Notes on a minibinder against ferredoxin

The target was ferredoxin.

Target sequence: MTYIITSACVDVADGACVDVCPVDCIYSKKGDHQLFINPEECIDCAACEPVCPVNAIFAEDQTPEKDKPYIKRNYDYDYKSSTPGNNTGITPKH

Starting binder sequence: SPSPAEILLAQRRGMRREILRRAKKGPREARAFLDRDDRRMDAFLAAGGTMEEFMAFLPEIKRDNRALLARVQ

All complexes were modeled, so every structure and binding outcome here is a prediction, not a measurement.

Trial 1 swapped binder P to R at position 2 and M to I at position 55. Predicted binding was reduced. In the N-terminal loop, P2 had rested on target P50 and V51, whereas R2 kept only P50. On helix 3, the shorter, branched I55 lost methionine's contact with target D19. The starting design remained the reference.

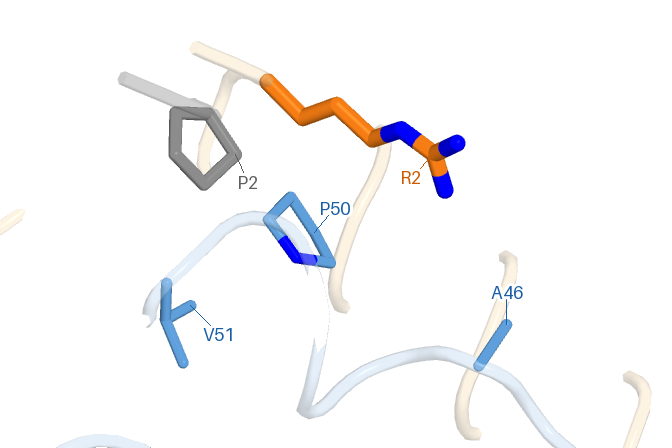
P to R at position 2 near target A46, P50 and V51, with the old side chain gray, the new one orange and target residues blue. Dashes in these pictures mark polar contacts in a single prediction; the text counts only contacts that most of the models share.

Trial 2 made two swaps in helix 1, M to V at position 15 and E to Y at position 18, and left predicted binding essentially unchanged. V15 still lay against target P22 and I43, and Y18 against I43, suggesting some tolerance for different shapes there. Neither swap was kept.

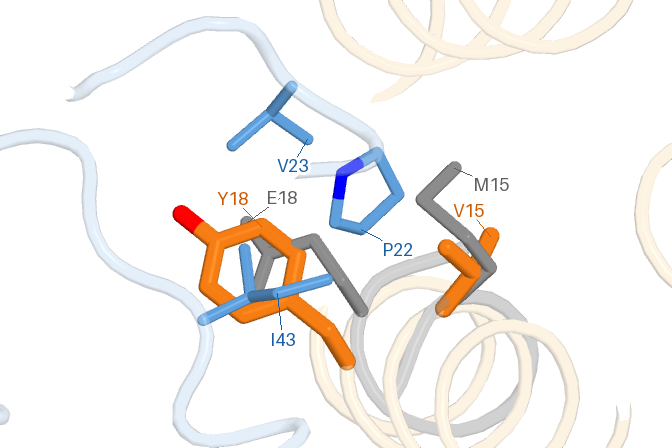
M to V at position 15 and E to Y at position 18, with target P22, V23 and I43.

Trial 3, with M to F at position 15 and R to E at position 17, came out behind in the prediction. The variant could not be placed reliably, so explanations were tentative. Glutamate could not replace the hydrogen bonds R17 had donated to the backbone of target I43 and D44, and the rigid phenyl ring may have fitted poorly against target P22.

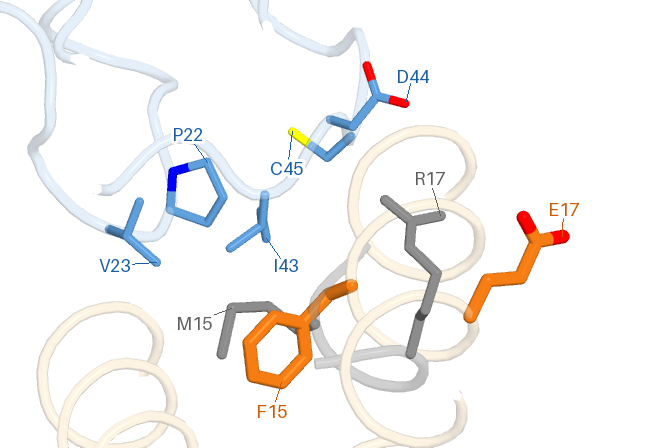
M to F at position 15 and R to E at position 17, with target P22, I43 and D44.

In trial 4, G to Q at position 14 and K to Y at position 62 were predicted to impair binding severely. No trustworthy pose emerged. Binder K62 had formed a salt bridge with target D24 and hydrogen-bonded to the backbone of V18 and D19, a role ill suited to neutral tyrosine. Glutamine also added length where G14 had grazed target I43 and C45.

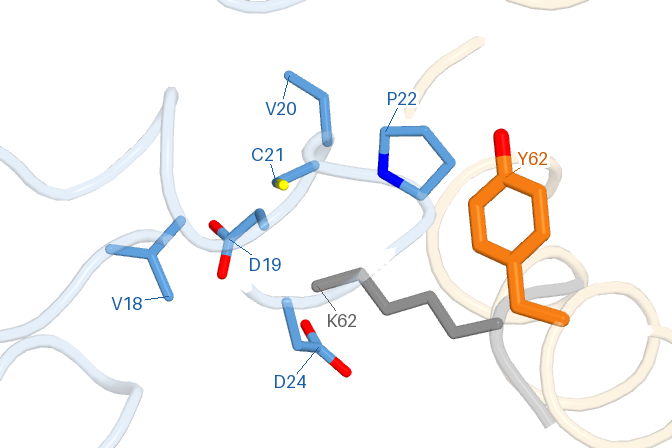
K to Y at position 62, laid onto the earlier pose, with target V18, D19 and D24.

Trial 5 swapped A to M at position 10 and Q to I at position 11. Predicted binding improved. M10 reached beyond target A47 to P50, while I11 stayed on target P22 but gave up glutamine's hydrogen bond to the V20 backbone. Added nonpolar contact may have outweighed this and some losses along binder helix 3. The variant became the reference.

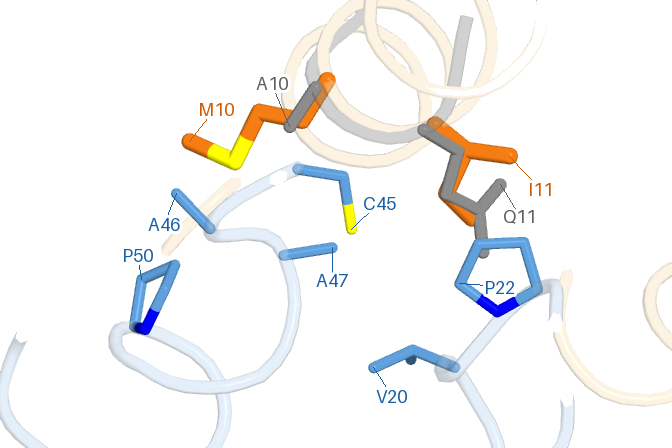
A to M at position 10 and Q to I at position 11, with target V20, P22, A47 and P50.

Trial 6 combined M to A at position 10 with E to T at position 18 and fell behind the reference in the prediction. A10 no longer reached target P50. T18 gained a hydrogen bond to the target I43 backbone, but binder R17 lost its own, so the new bond looked more like a trade than a gain.

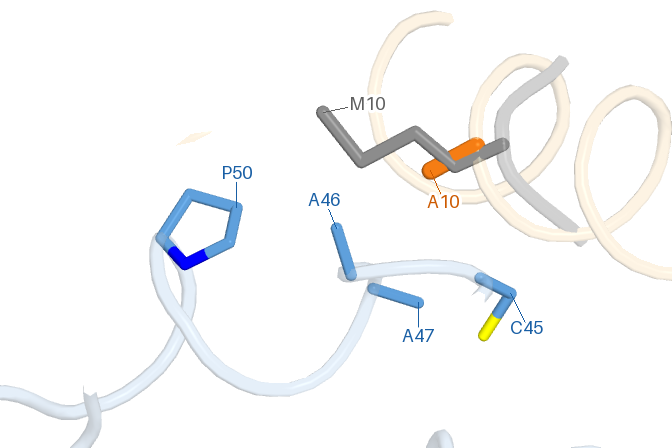
M to A at position 10, with target A47 and P50.

In trial 7, predicted binding improved with P to R at position 2 and D to M at position 37. R2 again touched target P50 but not V51, and position 37, on helix 2, had no lasting target contact either way. The swapped residues' own contacts did not explain the gain. Elsewhere, binder M10 picked up target A46, I11 picked up A47, and R22 bonded to the E41 backbone. Both swaps entered the reference.

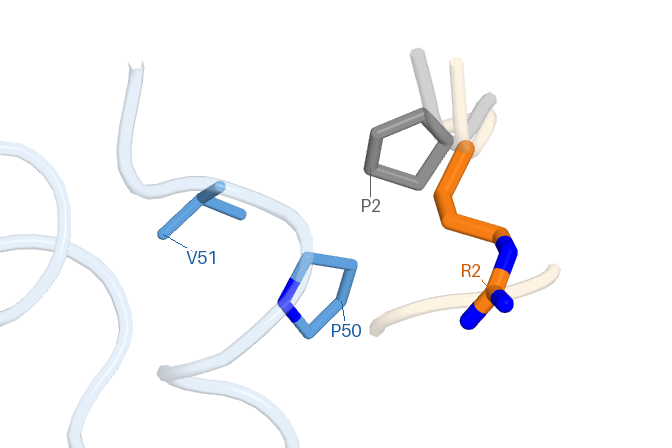
P to R at position 2, with target P50 and V51.

Trial 8 swapped E to D at position 18 and R to K at position 66, with little change in predicted binding. Both swaps preserved charge. D18 stayed on target I43, and K66, on helix 3, exchanged arginine's backbone bonds to target V23 and D24 for a salt bridge with D24. The reference stood.

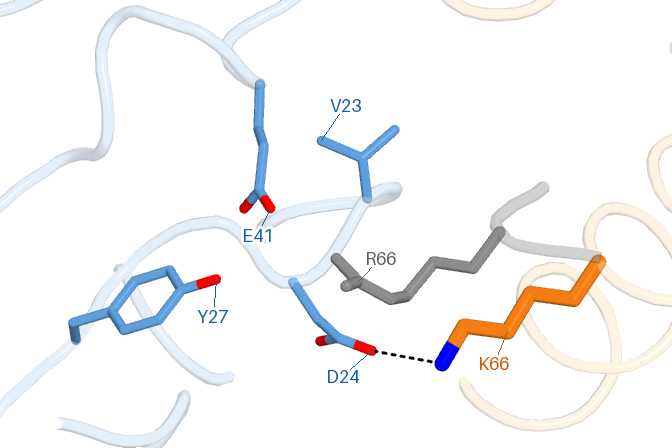
R to K at position 66, with target V23 and D24.

Trial 9 swapped I to V at position 11 and M to E at position 15, and predicted binding was sharply reduced. V11 kept target P22 but traded A47 for C45, while E15 only brushed the P22 ring that methionine had covered. A smaller hydrophobe and a carboxylate probably served this nonpolar patch poorly.

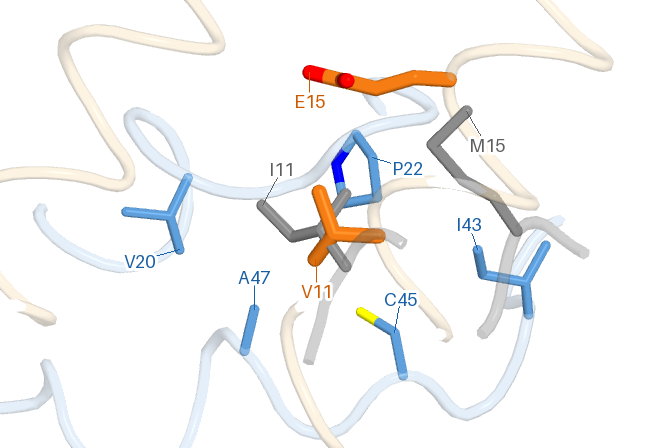
I to V at position 11 and M to E at position 15, with target P22, C45 and A47.

With R to L at position 17 and R to H at position 22, trial 10 came out far behind in the prediction. These helix 1 arginines had hydrogen-bonded to the target backbone, R17 at I43 and D44, and R22 at E41 and C42. Neither replacement held any steady contact, suggesting that long hydrogen-bond donors were needed to reach this loop.

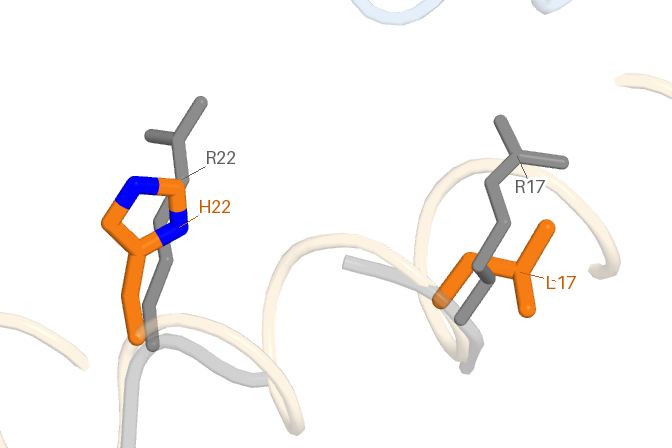
R to L at position 17 and R to H at position 22, with the old binder laid onto the new pose and no target residue near enough to draw.

Trial 11 paired M to A at position 10 with K to R at position 62 and came out ahead in the prediction. The binder shifted on the target. A10 settled on target C45, leaving A46, A47 and P50, and binder R2 moved to target A46 and the D44 backbone. R62 retained the salt bridge to target D24 and the V18 backbone bond, and now also lay against V18. Since A10 had also appeared in trial 6, its effect seemed to depend on context. This became the reference.

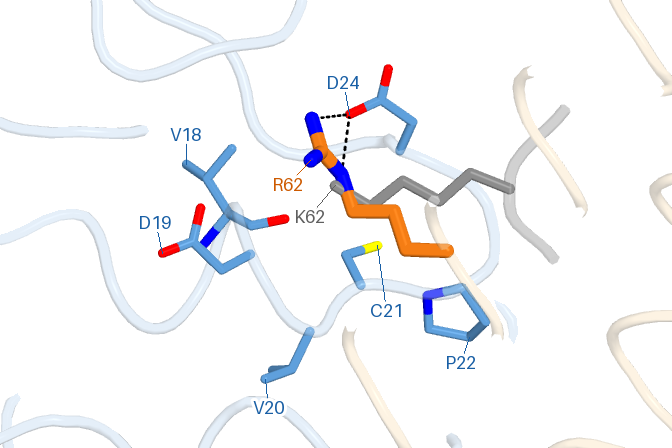
K to R at position 62, with target V18, D19, C21 and D24.

Trial 12 swapped I to V at position 11 and G to I at position 14, which greatly reduced predicted binding. The model found no dependable pose. Valine may have underfilled the place I11 held on target P22 and C45, or branched I14 may have crowded target I43, which glycine had only skimmed.

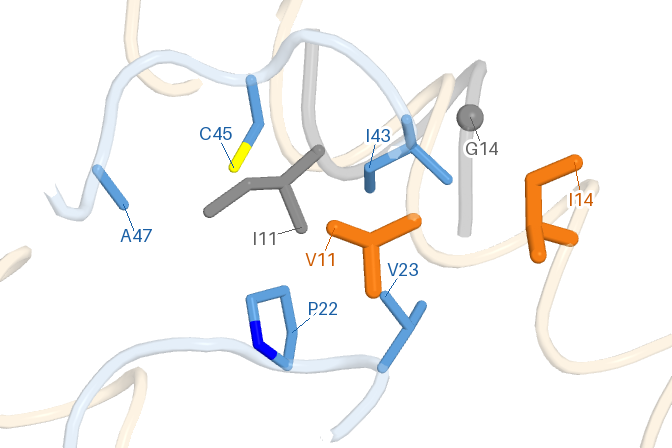
I to V at position 11 and G to I at position 14, with target P22, I43 and C45.

In trial 13, R to L at position 2 and E to R at position 18 were predicted to impair binding strongly. L2 kept target A46 but could not make arginine's bonds to the D44 and C45 backbone. R18 removed a like-charge pairing with target E41, yet lost I43 and bonded to the V23 backbone, while binder R22 lost its hold on V23. The two arginines may have competed.

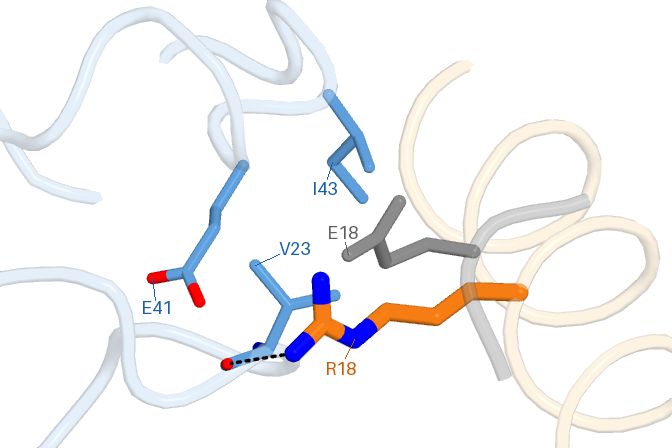
E to R at position 18, with target V23, E41 and I43.

Trial 14 swapped I to A at position 11 and R to M at position 22. Predicted binding was reduced. A11 was too short to cover target P22 and only grazed C45 and I43. Uncharged M22 lost both the salt bridge to target E41 and the contacts with V23. Either loss could have mattered.

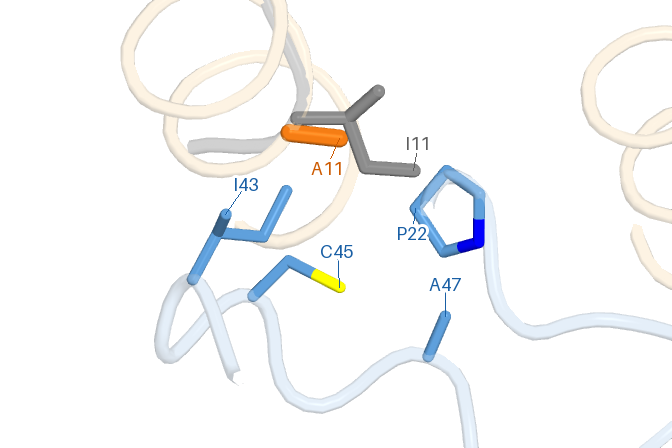
I to A at position 11, with target P22, I43 and C45.

Trial 15, with R to I at position 22 and R to Y at position 62, finished far behind in the prediction. Its pose was too uncertain to interpret, but the swaps had removed the positive charges that paired with target E41 and D24, a plausible cause.

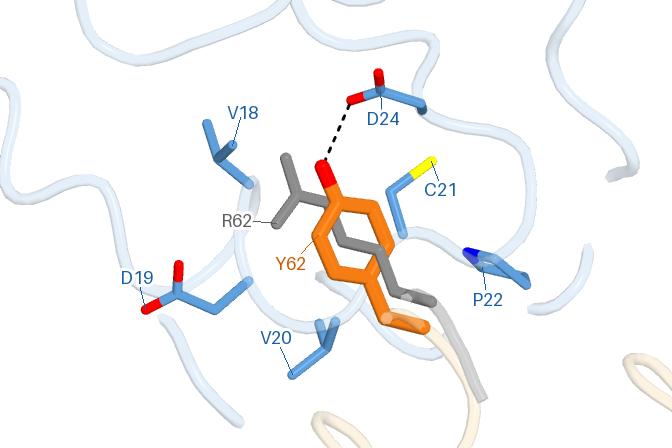
R to Y at position 62, with target V18, D19 and D24.

Trial 16 swapped E to T at position 18 and M to I at position 55, and predicted binding dropped steeply. T18 kept target V23 but lost I43, and I55 kept target V51 but lost P50. Both replacements were shorter and branched near the backbone, which probably limited their reach. Each had appeared in an earlier setback, but never alone.

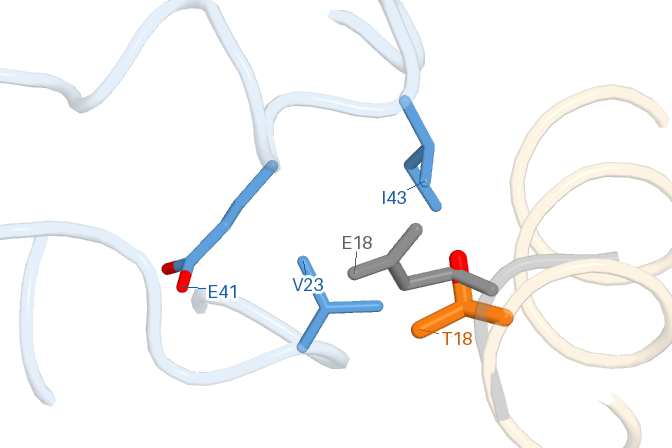
E to T at position 18, with target V23, E41 and I43.

In trial 17, G to N at position 14 and A to E at position 32 were predicted to improve binding. N14 lay against target I43 and hydrogen-bonded to its backbone, where glycine had made only a glancing contact. Its short amide may have fitted where the longer glutamine and nonpolar isoleucine had not. Position 32, on helix 2, stayed clear of the target, making N14 the likelier contributor, though it was not tested alone. Both swaps were kept.

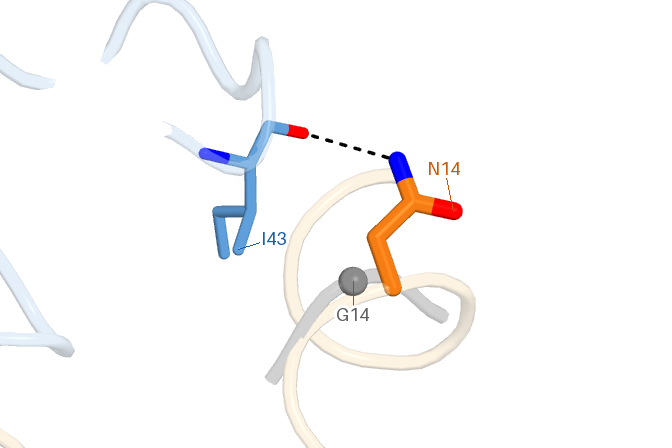
G to N at position 14, with target I43.

That variant was the best overall, far ahead of the start in predicted binding and with a confidently modeled interface. It differed from the start by R2, I11, N14, E32, M37 and R62.

Final binder sequence: SRSPAEILLAIRRNMRREILRRAKKGPREAREFLDRMDRRMDAFLAAGGTMEEFMAFLPEIRRDNRALLARVQ

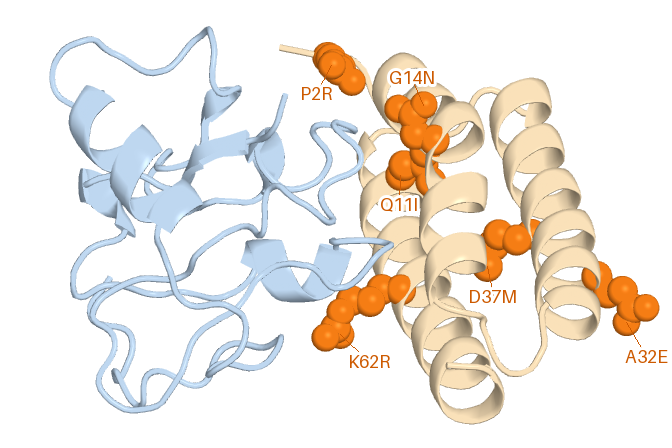
The final complex, with the target pale blue, the binder pale orange and side chains that differ from the start as orange spheres.

Against this target, the predictions favored a nonpolar center bordered by positive charges and hydrogen-bond donors, presented mainly by binder helices 1 and 3. In the center, they favored I11 on target P22 and C45, alongside I7 on A46 and A47, A10 on C45, M55 on V51, L58 on V20 and I61 on P22. Around it, they favored R22 paired with target E41, and R62 and R66 with D24. Donors to the target's loop backbone completed the interface: R2 to D44, N14 to I43 and N65 to P22. Binder E18 was worth keeping for its packing on target V23 and I43, despite the like charge of E41.

Because swaps came in pairs, the cautions were inferences. The predictions disfavored shrinking binder I11, removing the positive charge at 22 or 62, placing Q or I at 14, F or E at 15, T or R at 18, or I at 55. Replacing R17 also accompanied reduced predicted binding in the earlier pose, although it was not among the final contacts.